# A helical minibinder against an HD domain-containing protein

The target is an HD domain-containing protein from Bacteroidota: MMFEEHYKEVLSGLKIDPAIQEKYWKAIRREYSKNNRYYHNVTHLENLIAELLPIKDSILNWPVVILSIAYHDIVYSTLKSNNEEKSAVYALRCLRQLGVNSSIREKCAEQILATKGHIVSPDIDTNYFIDADLAILGAPSEGYRNYAISIRKEYKFYPDIMYVPGRKKVLTHFLTMPRIFKTNFFYEKYEVAARINMKDELDRFTI

The starting binder is a 74-residue minibinder: GAEELLIEAFMAAQQFVTEFVDNVADYIIRKSDDSDDDDDDDDVDELIDDLEEIEQGIMQFLEQFFLALLKVLQ

Co-folded model of the target and the binder:
């Protein structure tokens, strides 16, 4: 079942007309299909839903998580530092126009904002969501390498003298955390592999 | 040194272009929202897409220019 179908299933449960569902999905797909999105594209959405489906029964509010997947990177520019804030504002506007109640809208915005620093939340659904967003770090070596290449391509306007220090800061940010993955499920699945992958990438910058 | 100043100038130029494009995009969206004509949505989307293409071209030029200047300094 493709992510589009999960998104539309949530909107159907909220009694939203199919024509309106299609209008809002088209806007999401258009943004995630832009040619500068080598990693932050529709495949990223599909990977997120694939990571979260096995623990769906542990999620307290599945509709919120699906909406957060759809909108969390809808605003994305490597030239800006406020993508998560702008994506949250975008999500709030869309969900208000759709008539989604304020509790769901606010929870979605909070989950999107949590992807900025991936810091532990008091909300368990948010911790599952930000862990799924980081799951790529724990991919097999080839998958991690492809991810890193895609990120480099997204930062194409940053020459290496600018990109490398910034990438080192991102890798160091995660590696200095006592615990990258907040939930037991994702920690047991990915923590060790993620640390190996990121240390290997970091070491490549010193040779 | 000269290399550090060049990096700072390049980052400032990128930020200026990004902020300018954002302001133009916001203006286009606000003007569209003031209109009662829903047919403007497709025209607005095309204008935003064109604006993003222009931004990409400017960013590519700035990078090539910066790299050329950096080679001269090295």
């Amino acid at each position: 079942m493709m992510f589009e179908e999960h998104y539309k299933e949530v909107l159907s449960g909220l009694k939203i007309d199919p024509a309106i569902q299609e209008k809002y999905w088209k806007a999401i797909r258009r943004e995630y299909s832009k040619n500068n999105r080598y990693y932050h594209n529709v495949t990223h959405l599909e990977n997120l839903i694939a990571e979260l489906l096995p623990i769906k029964d542990s999620i307290l509010n599945w509709p919120v998580v699906i909406l957060s997947i759809a909108y969390h990177d809808i605003v994305y520019s490597t030239l800006k530092s406020n993508n998560e804030e702008k994506s949250a504002v975008y999500a709030l506007r869309c969900l208000r126009q759709l008539g989604v109640n304020s509790s769901i809208r606010e929870k979605c915005a909070e989950q999107i904002l949590a992807t900025k620093g991936h810091i532990v939340s008091p909300d368990i659904d948010t911790n599952y969501f930000i862990d799924a967003d980081l799951a790529i770090l724990g991919a097999p070596s080839e998958g991690y390498r492809n991810y890193a290449i895609s990120i480099r391509k997204e930062y194409k306007f940053y020459p290496d003298i600018m990109y490398v220090p910034g990438r080192k800061k991102v890798l160091t940010h995660f590696l200095t955390m006592p615990r990258i993955f907040k939930t037991n499920f994702f920690y047991e699945k990915y923590e060790v592999a993620a640390r190996i992958n990121m240390k290997d990438e970091l070491d490549r910058f010193t040779i | 040194g000269a290399e550090e100043l060049l990096i700072e100038a390049f980052m400032a130029a990128q930020q200026f272009v990004t902020e300018f494009v954002d302001n133009v995009a916001d203006y286009i969206i606000r003007k569209s929202d003031d209109s009662d004509d829903d047919d403007d949505d497709d025209d607005v989307d095309e204008l935003i897409d064109d604006l993003e293409e222009i931004e990409q071209g400017i960013m590519q030029f700035l990078e090539q220019f910066f790299l050329a200047l950096l080679k001269v300094l090295q």

On the target, Phe157, Tyr158, Pro159, Ile161 and Met162 form a largely nonpolar patch running from a loop into a helix. Another loop contributes Leu79 and Lys80, while Arg30, Lys34 and Lys86 add further positive charge. The binder meets this site with two helices.

All structures and effects here are computed, with each outcome resting on a model's assessment of the interface and none on experiment. Each step mutates the best design so far and is compared with it.

## Step 1: Glu3→Ala + Glu63→Asp + Leu70→Met

The binder's Glu3 lies against target Ile161 and its Glu63 against target Phe157, while Leu70 has no lasting partner. Computed binding goes down, and the starting design stays. The model cannot place the variant reliably, so its contacts offer no explanation.

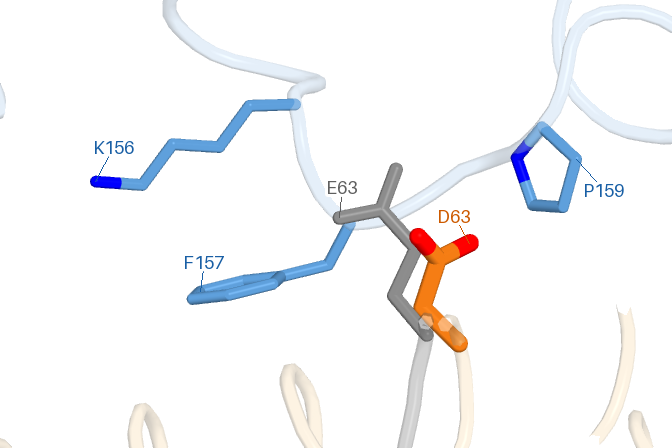
Glu63→Asp beside target Lys156, Phe157 and Pro159, with the old side chain gray, the new one orange and target residues blue. The close-ups each come from a single predicted structure, whose polar contacts are dashed; a bond that most other predictions lack is treated as absent in the text.

## Step 2: Phe10→Tyr + Gln14→Lys + Asn23→Asp

In helix 1, Phe10 touches target Met162, Gln14 hydrogen-bonds to the backbone of target Phe157, and Asn23 makes no regular contact. The modelled interaction is essentially unchanged, and the mutations are dropped. Tyr10 and Lys14 both bond to that backbone, and they reach target Pro159 and Tyr158 respectively. These extra contacts bring no net predicted gain.

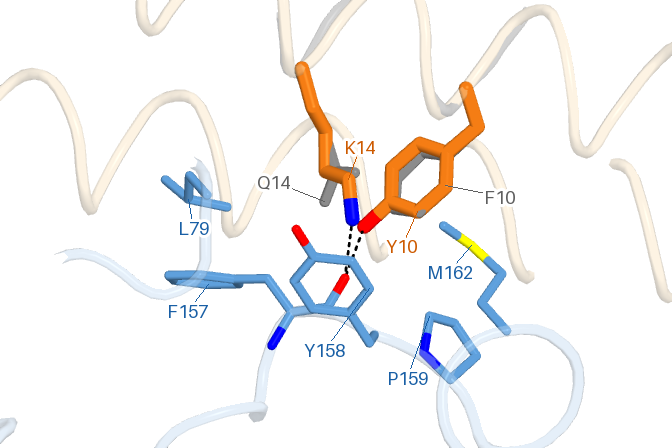
Gln14→Lys and Phe10→Tyr with target Leu79, Phe157, Tyr158, Pro159 and Met162.

## Step 3: Ile7→Ser + Phe10→Met + Asp45→Ala

Ile7 and Phe10 rest on target Ile161 and Met162, and Asp45 forms a salt bridge with target Arg30. The combination is predicted to destabilize the complex and is set aside. Its placement is uncertain, though serine and methionine may cover the nonpolar patch less well than the residues they replace.

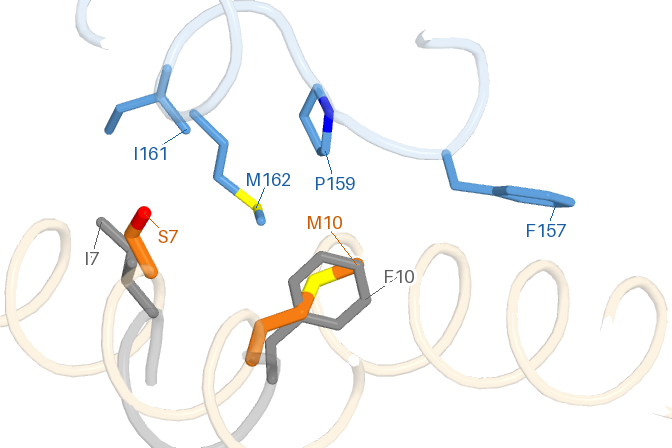
Ile7→Ser and Phe10→Met near target Phe157, Pro159, Ile161 and Met162.

## Step 4: Glu63→Val

Glu63, in helix 2, lies against the ring of target Phe157. With valine, the modelled interaction gets stronger, and this becomes the best design so far. Val63 touches the same ring. The likely benefit is that a nonpolar side chain covers it without forcing a carboxylate to give up water.

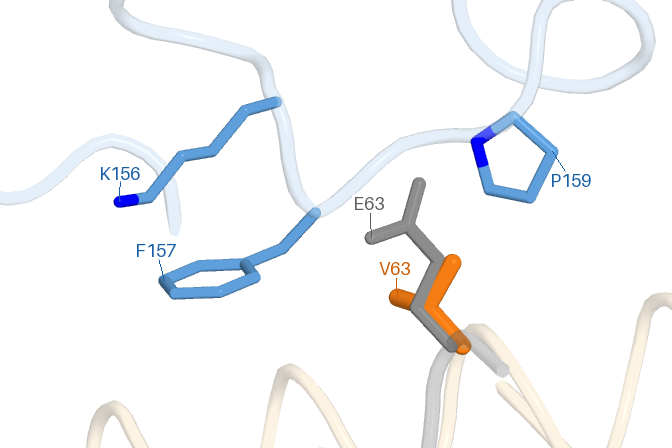
Glu63→Val beside target Lys156, Phe157 and Pro159.

## Step 5: Glu46→Asp

Glu46, in helix 2, has no consistent contact with the target. Computed binding holds level, and the mutation is not kept. Asp46 finds no partner either, so shortening this acid probably leaves the interface undisturbed.

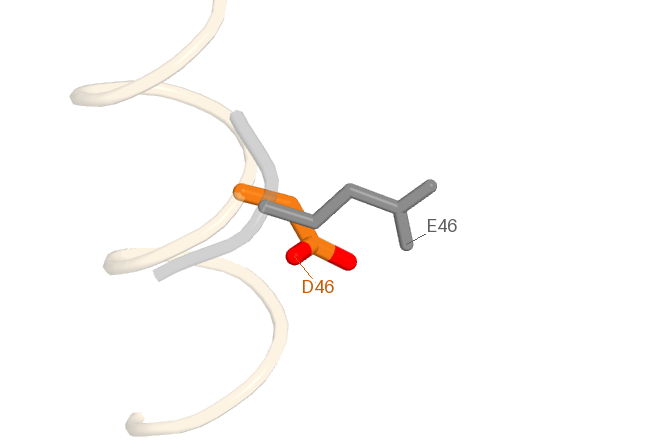
Glu46→Asp, with no target residue near enough to draw.

## Step 6: Phe10→Asn + Asp45→Glu + Glu52→Arg

Phe10 covers target Pro159 and Met162, while Asp45 and Glu52 pair with target Arg30 and Lys34. Computed binding goes down sharply, so the Val63 design stays. No dependable arrangement emerges. Losing the aromatic ring and placing a positive charge opposite the lysine are both plausible causes.

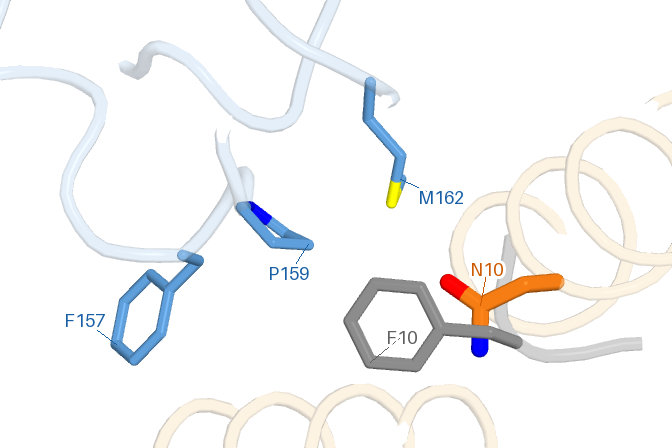
Phe10→Asn near target Phe157, Pro159 and Met162.

## Step 7: Asp22→Tyr

Asp22, in helix 1, forms salt bridges with target Lys80 and Lys86. Tyrosine is predicted to destabilize the complex greatly and is rejected. The model no longer settles on a binding position. Since this mutation acts alone, it suggests that the lysines need a compact, negatively charged partner, which a bulky neutral ring cannot supply.

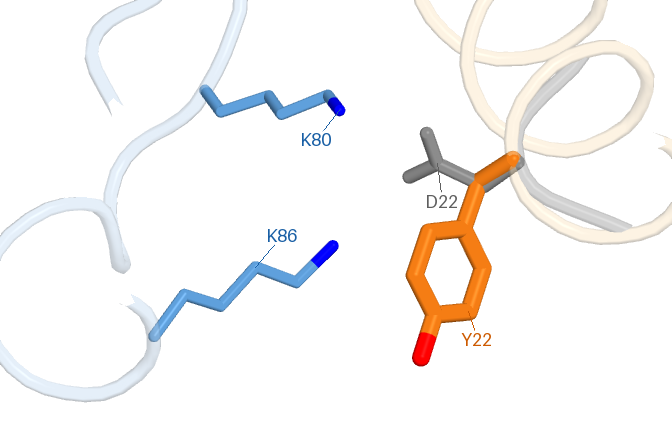
Asp22→Tyr, overlaid on the earlier design's pose, with target Lys80 and Lys86.

## Step 8: Thr18→Asp + Glu52→Asn + Gln60→Ser

Thr18 touches target Lys80, Glu52 pairs with target Lys34, and Gln60 lies against target Phe157. The modelled interaction gets much weaker, and the set is discarded. The docking is too uncertain to read, although neutral Asn52 necessarily gives up the salt bridge.

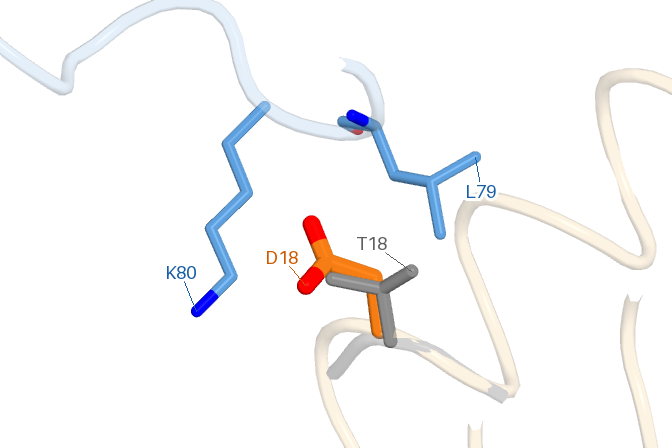
Thr18→Asp, overlaid on the earlier design's pose, with target Leu79 and Lys80.

## Step 9: Val63→Glu + Phe66→Tyr + Leu67→Asn

Val63 contacts target Phe157, and Phe66 and Leu67 contact target Pro159. A large fall in computed binding follows, leaving the Val63 design in place. The variant has no reliable position. It undoes step 4 and makes the neighboring residues more polar, which probably suits the nonpolar loop poorly.

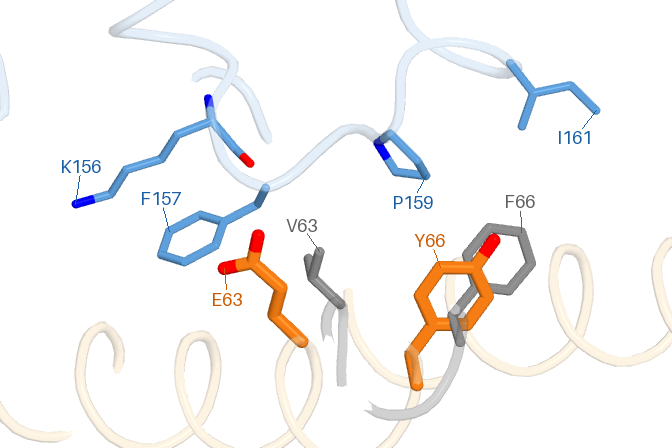
Val63→Glu and Phe66→Tyr near target Lys156, Phe157, Pro159 and Ile161.

## Step 10: Phe10→Tyr + Met11→Thr + Asp45→Ala

Phe10 touches target Pro159 and Met162, Met11 also meets that methionine, and Asp45 pairs with target Arg30. The modelled interaction gets much stronger, and all three mutations are carried forward.

Tyr10 keeps the contact with target Met162 and hydrogen-bonds to the backbone of target Phe157. Thr11 and Ala45 only graze their former partners. The binder's Gln14 now reaches target Leu79 and bonds to target Tyr158, while its Thr18 leaves target Lys80. Helix 1 may simply sit better, but tyrosine cannot take sole credit, since it also appears in step 2 without a net gain.

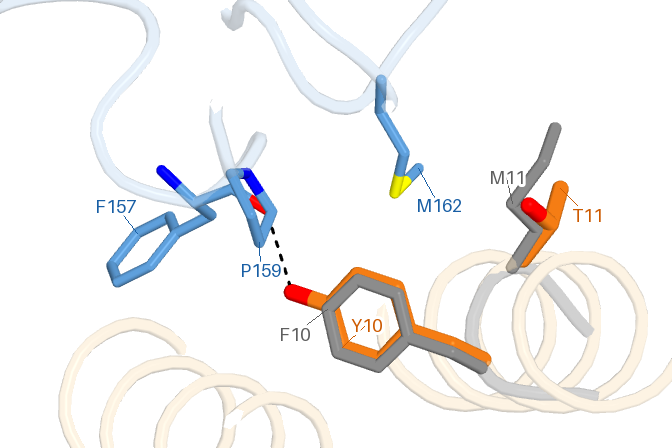
Phe10→Tyr and Met11→Thr with target Phe157, Pro159 and Met162.

## Step 11: Ile7→Val + Glu55→Asn + Leu70→Met

Ile7 touches target Ile161 and Met162, Glu55 lies against target Leu79, and Leu70 now meets target Ile161. Computed binding goes down, and the step 10 design stays.

Val7 retains its partners, but Asn55 and Met70 hardly reach theirs. The binder's Gln14 loses its hydrogen bond to target Tyr158, and its Glu52 parts from target Lys34. These losses apparently outweigh a new salt bridge from binder Asp26 to target Lys86.

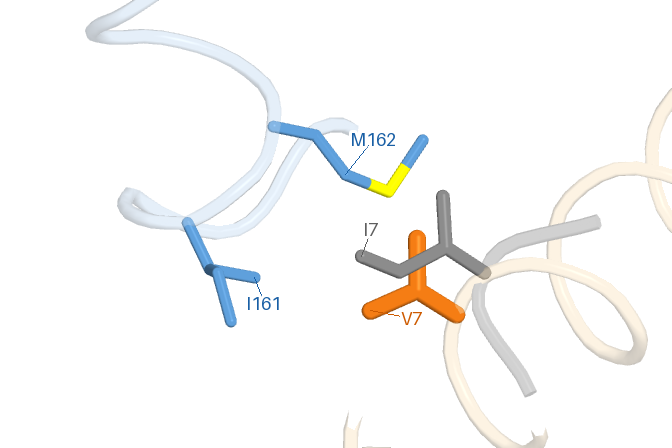
Ile7→Val beside target Ile161 and Met162.

## Step 12: Asp22→Ser + Glu52→Tyr + Gln56→Pro

Asp22 pairs with target Lys80 and Lys86, Glu52 pairs with target Lys34, and Gln56 rests on target Phe157. The set is predicted to destabilize the complex severely and is dropped. The model cannot dock it with confidence. Both acids are gone, and proline, which lacks a backbone NH, may also distort helix 2.

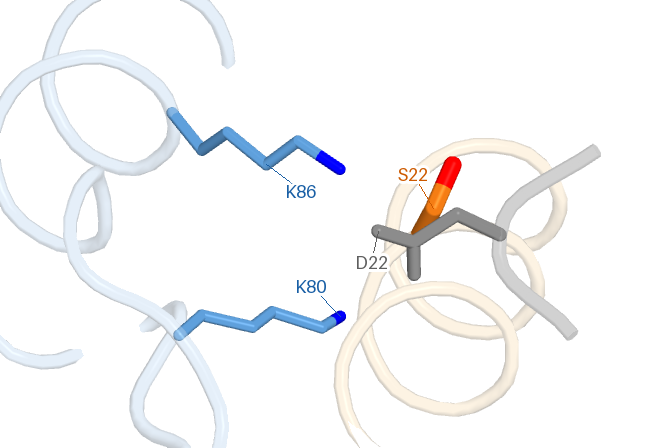
Asp22→Ser, overlaid on the earlier design's pose, with target Lys80 and Lys86.

## Step 13: Glu46→Asp

Glu46 still has no regular partner, and its neighbor at position 45 is now alanine. Computed binding stays about the same, so glutamate remains. This time Asp46 forms a salt bridge with target Arg30. Such a pair may add little when water competes for both charges.

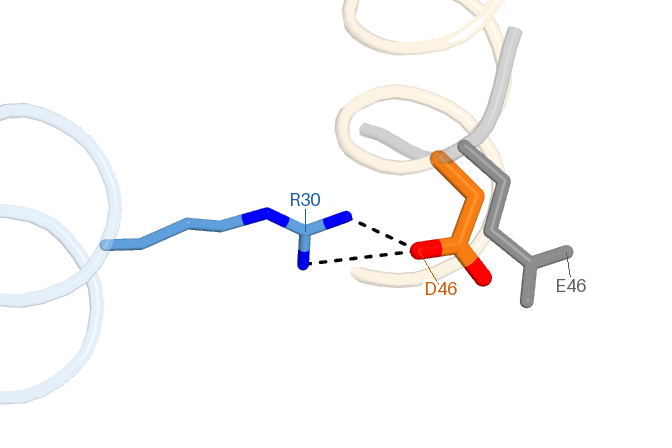
Glu46→Asp with target Arg30.

## Step 14: Val63→Ala + Phe66→Leu + Leu67→Ile

Val63 touches target Phe157 and Pro159, Phe66 spans target Pro159, Ile161 and Met162, and Leu67 meets the same proline. The modelled interaction gets weaker, and the mutations are not kept. Ala63 retains only target Phe157, while Leu66 and Ile67 touch only target Pro159. All remain nonpolar, so reduced coverage is the likely cost.

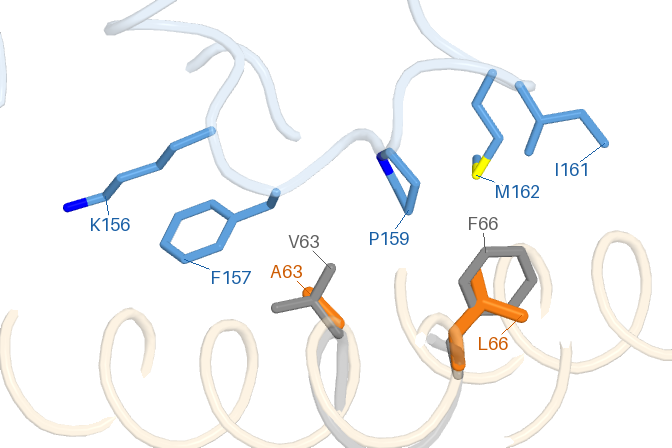
Phe66→Leu and Val63→Ala near target Lys156, Phe157, Pro159, Ile161 and Met162.

## Step 15: Tyr10→Trp + Asp22→Ala + Phe66→Leu

Tyr10 bonds to the backbone of target Phe157 and touches target Met162. Asp22 pairs with target Lys80 and Lys86, and Phe66 covers target Pro159, Ile161 and Met162. Computed binding goes down steeply, and the step 10 design stays.

Trp10 keeps the hydrogen bond and adds contacts with target Tyr158 and Pro159, while binder Glu55 picks up target Lys80. However, Ala22 and Leu66 lose their partners, and binder Gln14 leaves target Leu79 and Tyr158. The larger ring evidently does not compensate.

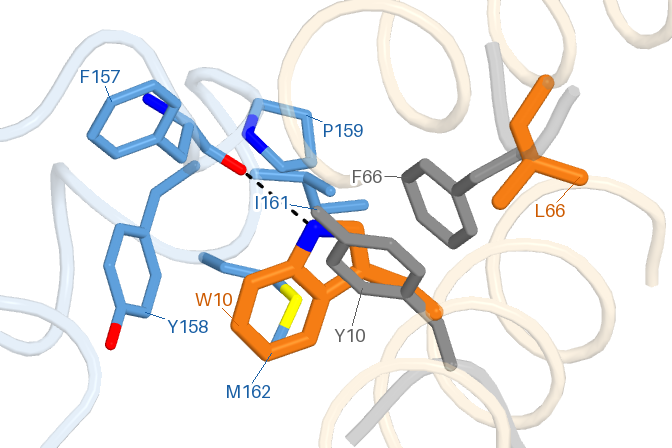
Tyr10→Trp and Phe66→Leu with target Phe157, Tyr158, Pro159, Ile161 and Met162.

## Step 16: Glu3→Ile + Thr18→Ala + Asp50→Ile

Glu3 touches target Ile161, Thr18 touches target Leu79, and Asp50 has no lasting contact. The combination is predicted to stabilize the complex and is kept.

Ala18 fits against target Leu79 and Lys80, whereas Ile3 only brushes target Ile161 and Ile50 stays unpaired. Binder Asp26 gains a salt bridge with target Lys86, and binder Gln56 a hydrogen bond to target Lys156. Alanine may allow a closer approach, but its contribution is not isolated.

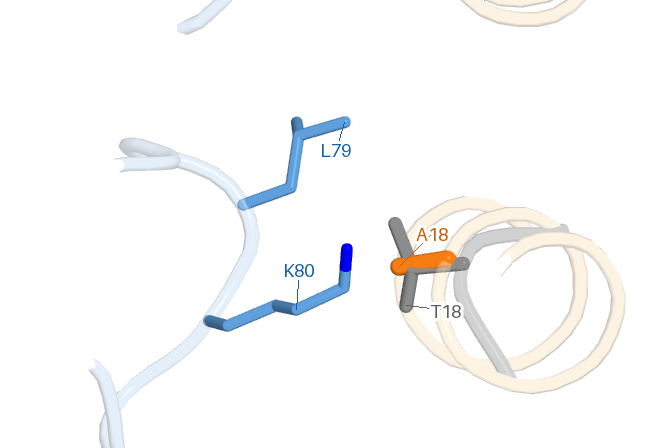
Thr18→Ala beside target Leu79 and Lys80.

## The resulting design

The best design overall has this sequence: GAIELLIEAYTAAQQFVAEFVDNVADYIIRKSDDSDDDDDDDDVAELIDILEEIEQGIMQFLVQFFLALLKVLQ

It carries Glu3→Ile + Phe10→Tyr + Met11→Thr + Thr18→Ala + Asp45→Ala + Asp50→Ile + Glu63→Val. Its interface is modelled with confidence, and its computed binding is far stronger than at the start.

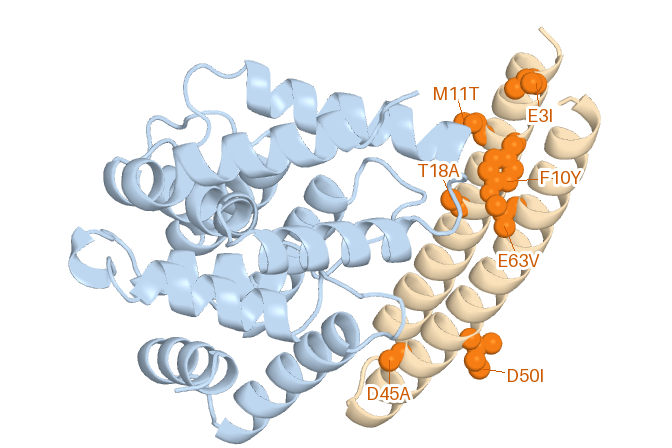
The whole final complex, with the target pale blue, the binder pale orange and side chains that differ from the start as orange spheres.

## What this target wants from a binder

The predictions favor nonpolar cover over target Phe157, Pro159, Ile161 and Met162, supplied by binder Ile7, Met59, Val63, Phe66, Leu67 and Leu70. Valine over glutamate at position 63 is the one gain traced to a single mutation. In helix 1, the favored arrangement has Tyr10 and Gln14 hydrogen-bonding to the target's Phe157 backbone and Tyr158, with a small Ala18 against target Leu79 and Lys80.

Around this patch, the predictions favor acids facing the target's lysines: binder Asp22 at Lys80, Asp26 at Lys86 and Glu52 at Lys34. In the final model, binder Asp38 and Asp41 also pair with target Lys23, and binder Asp49 with target Arg30 and Lys34, though these acids are never varied. The salt bridge from binder position 45 appears dispensable.

The predictions argue most directly against replacing Asp22. With evidence only from combined mutations, they also disfavor losing the acid at 52 or the aromatic ring at 10, shrinking or adding polarity to the nonpolar side chains, and putting proline within helix 2.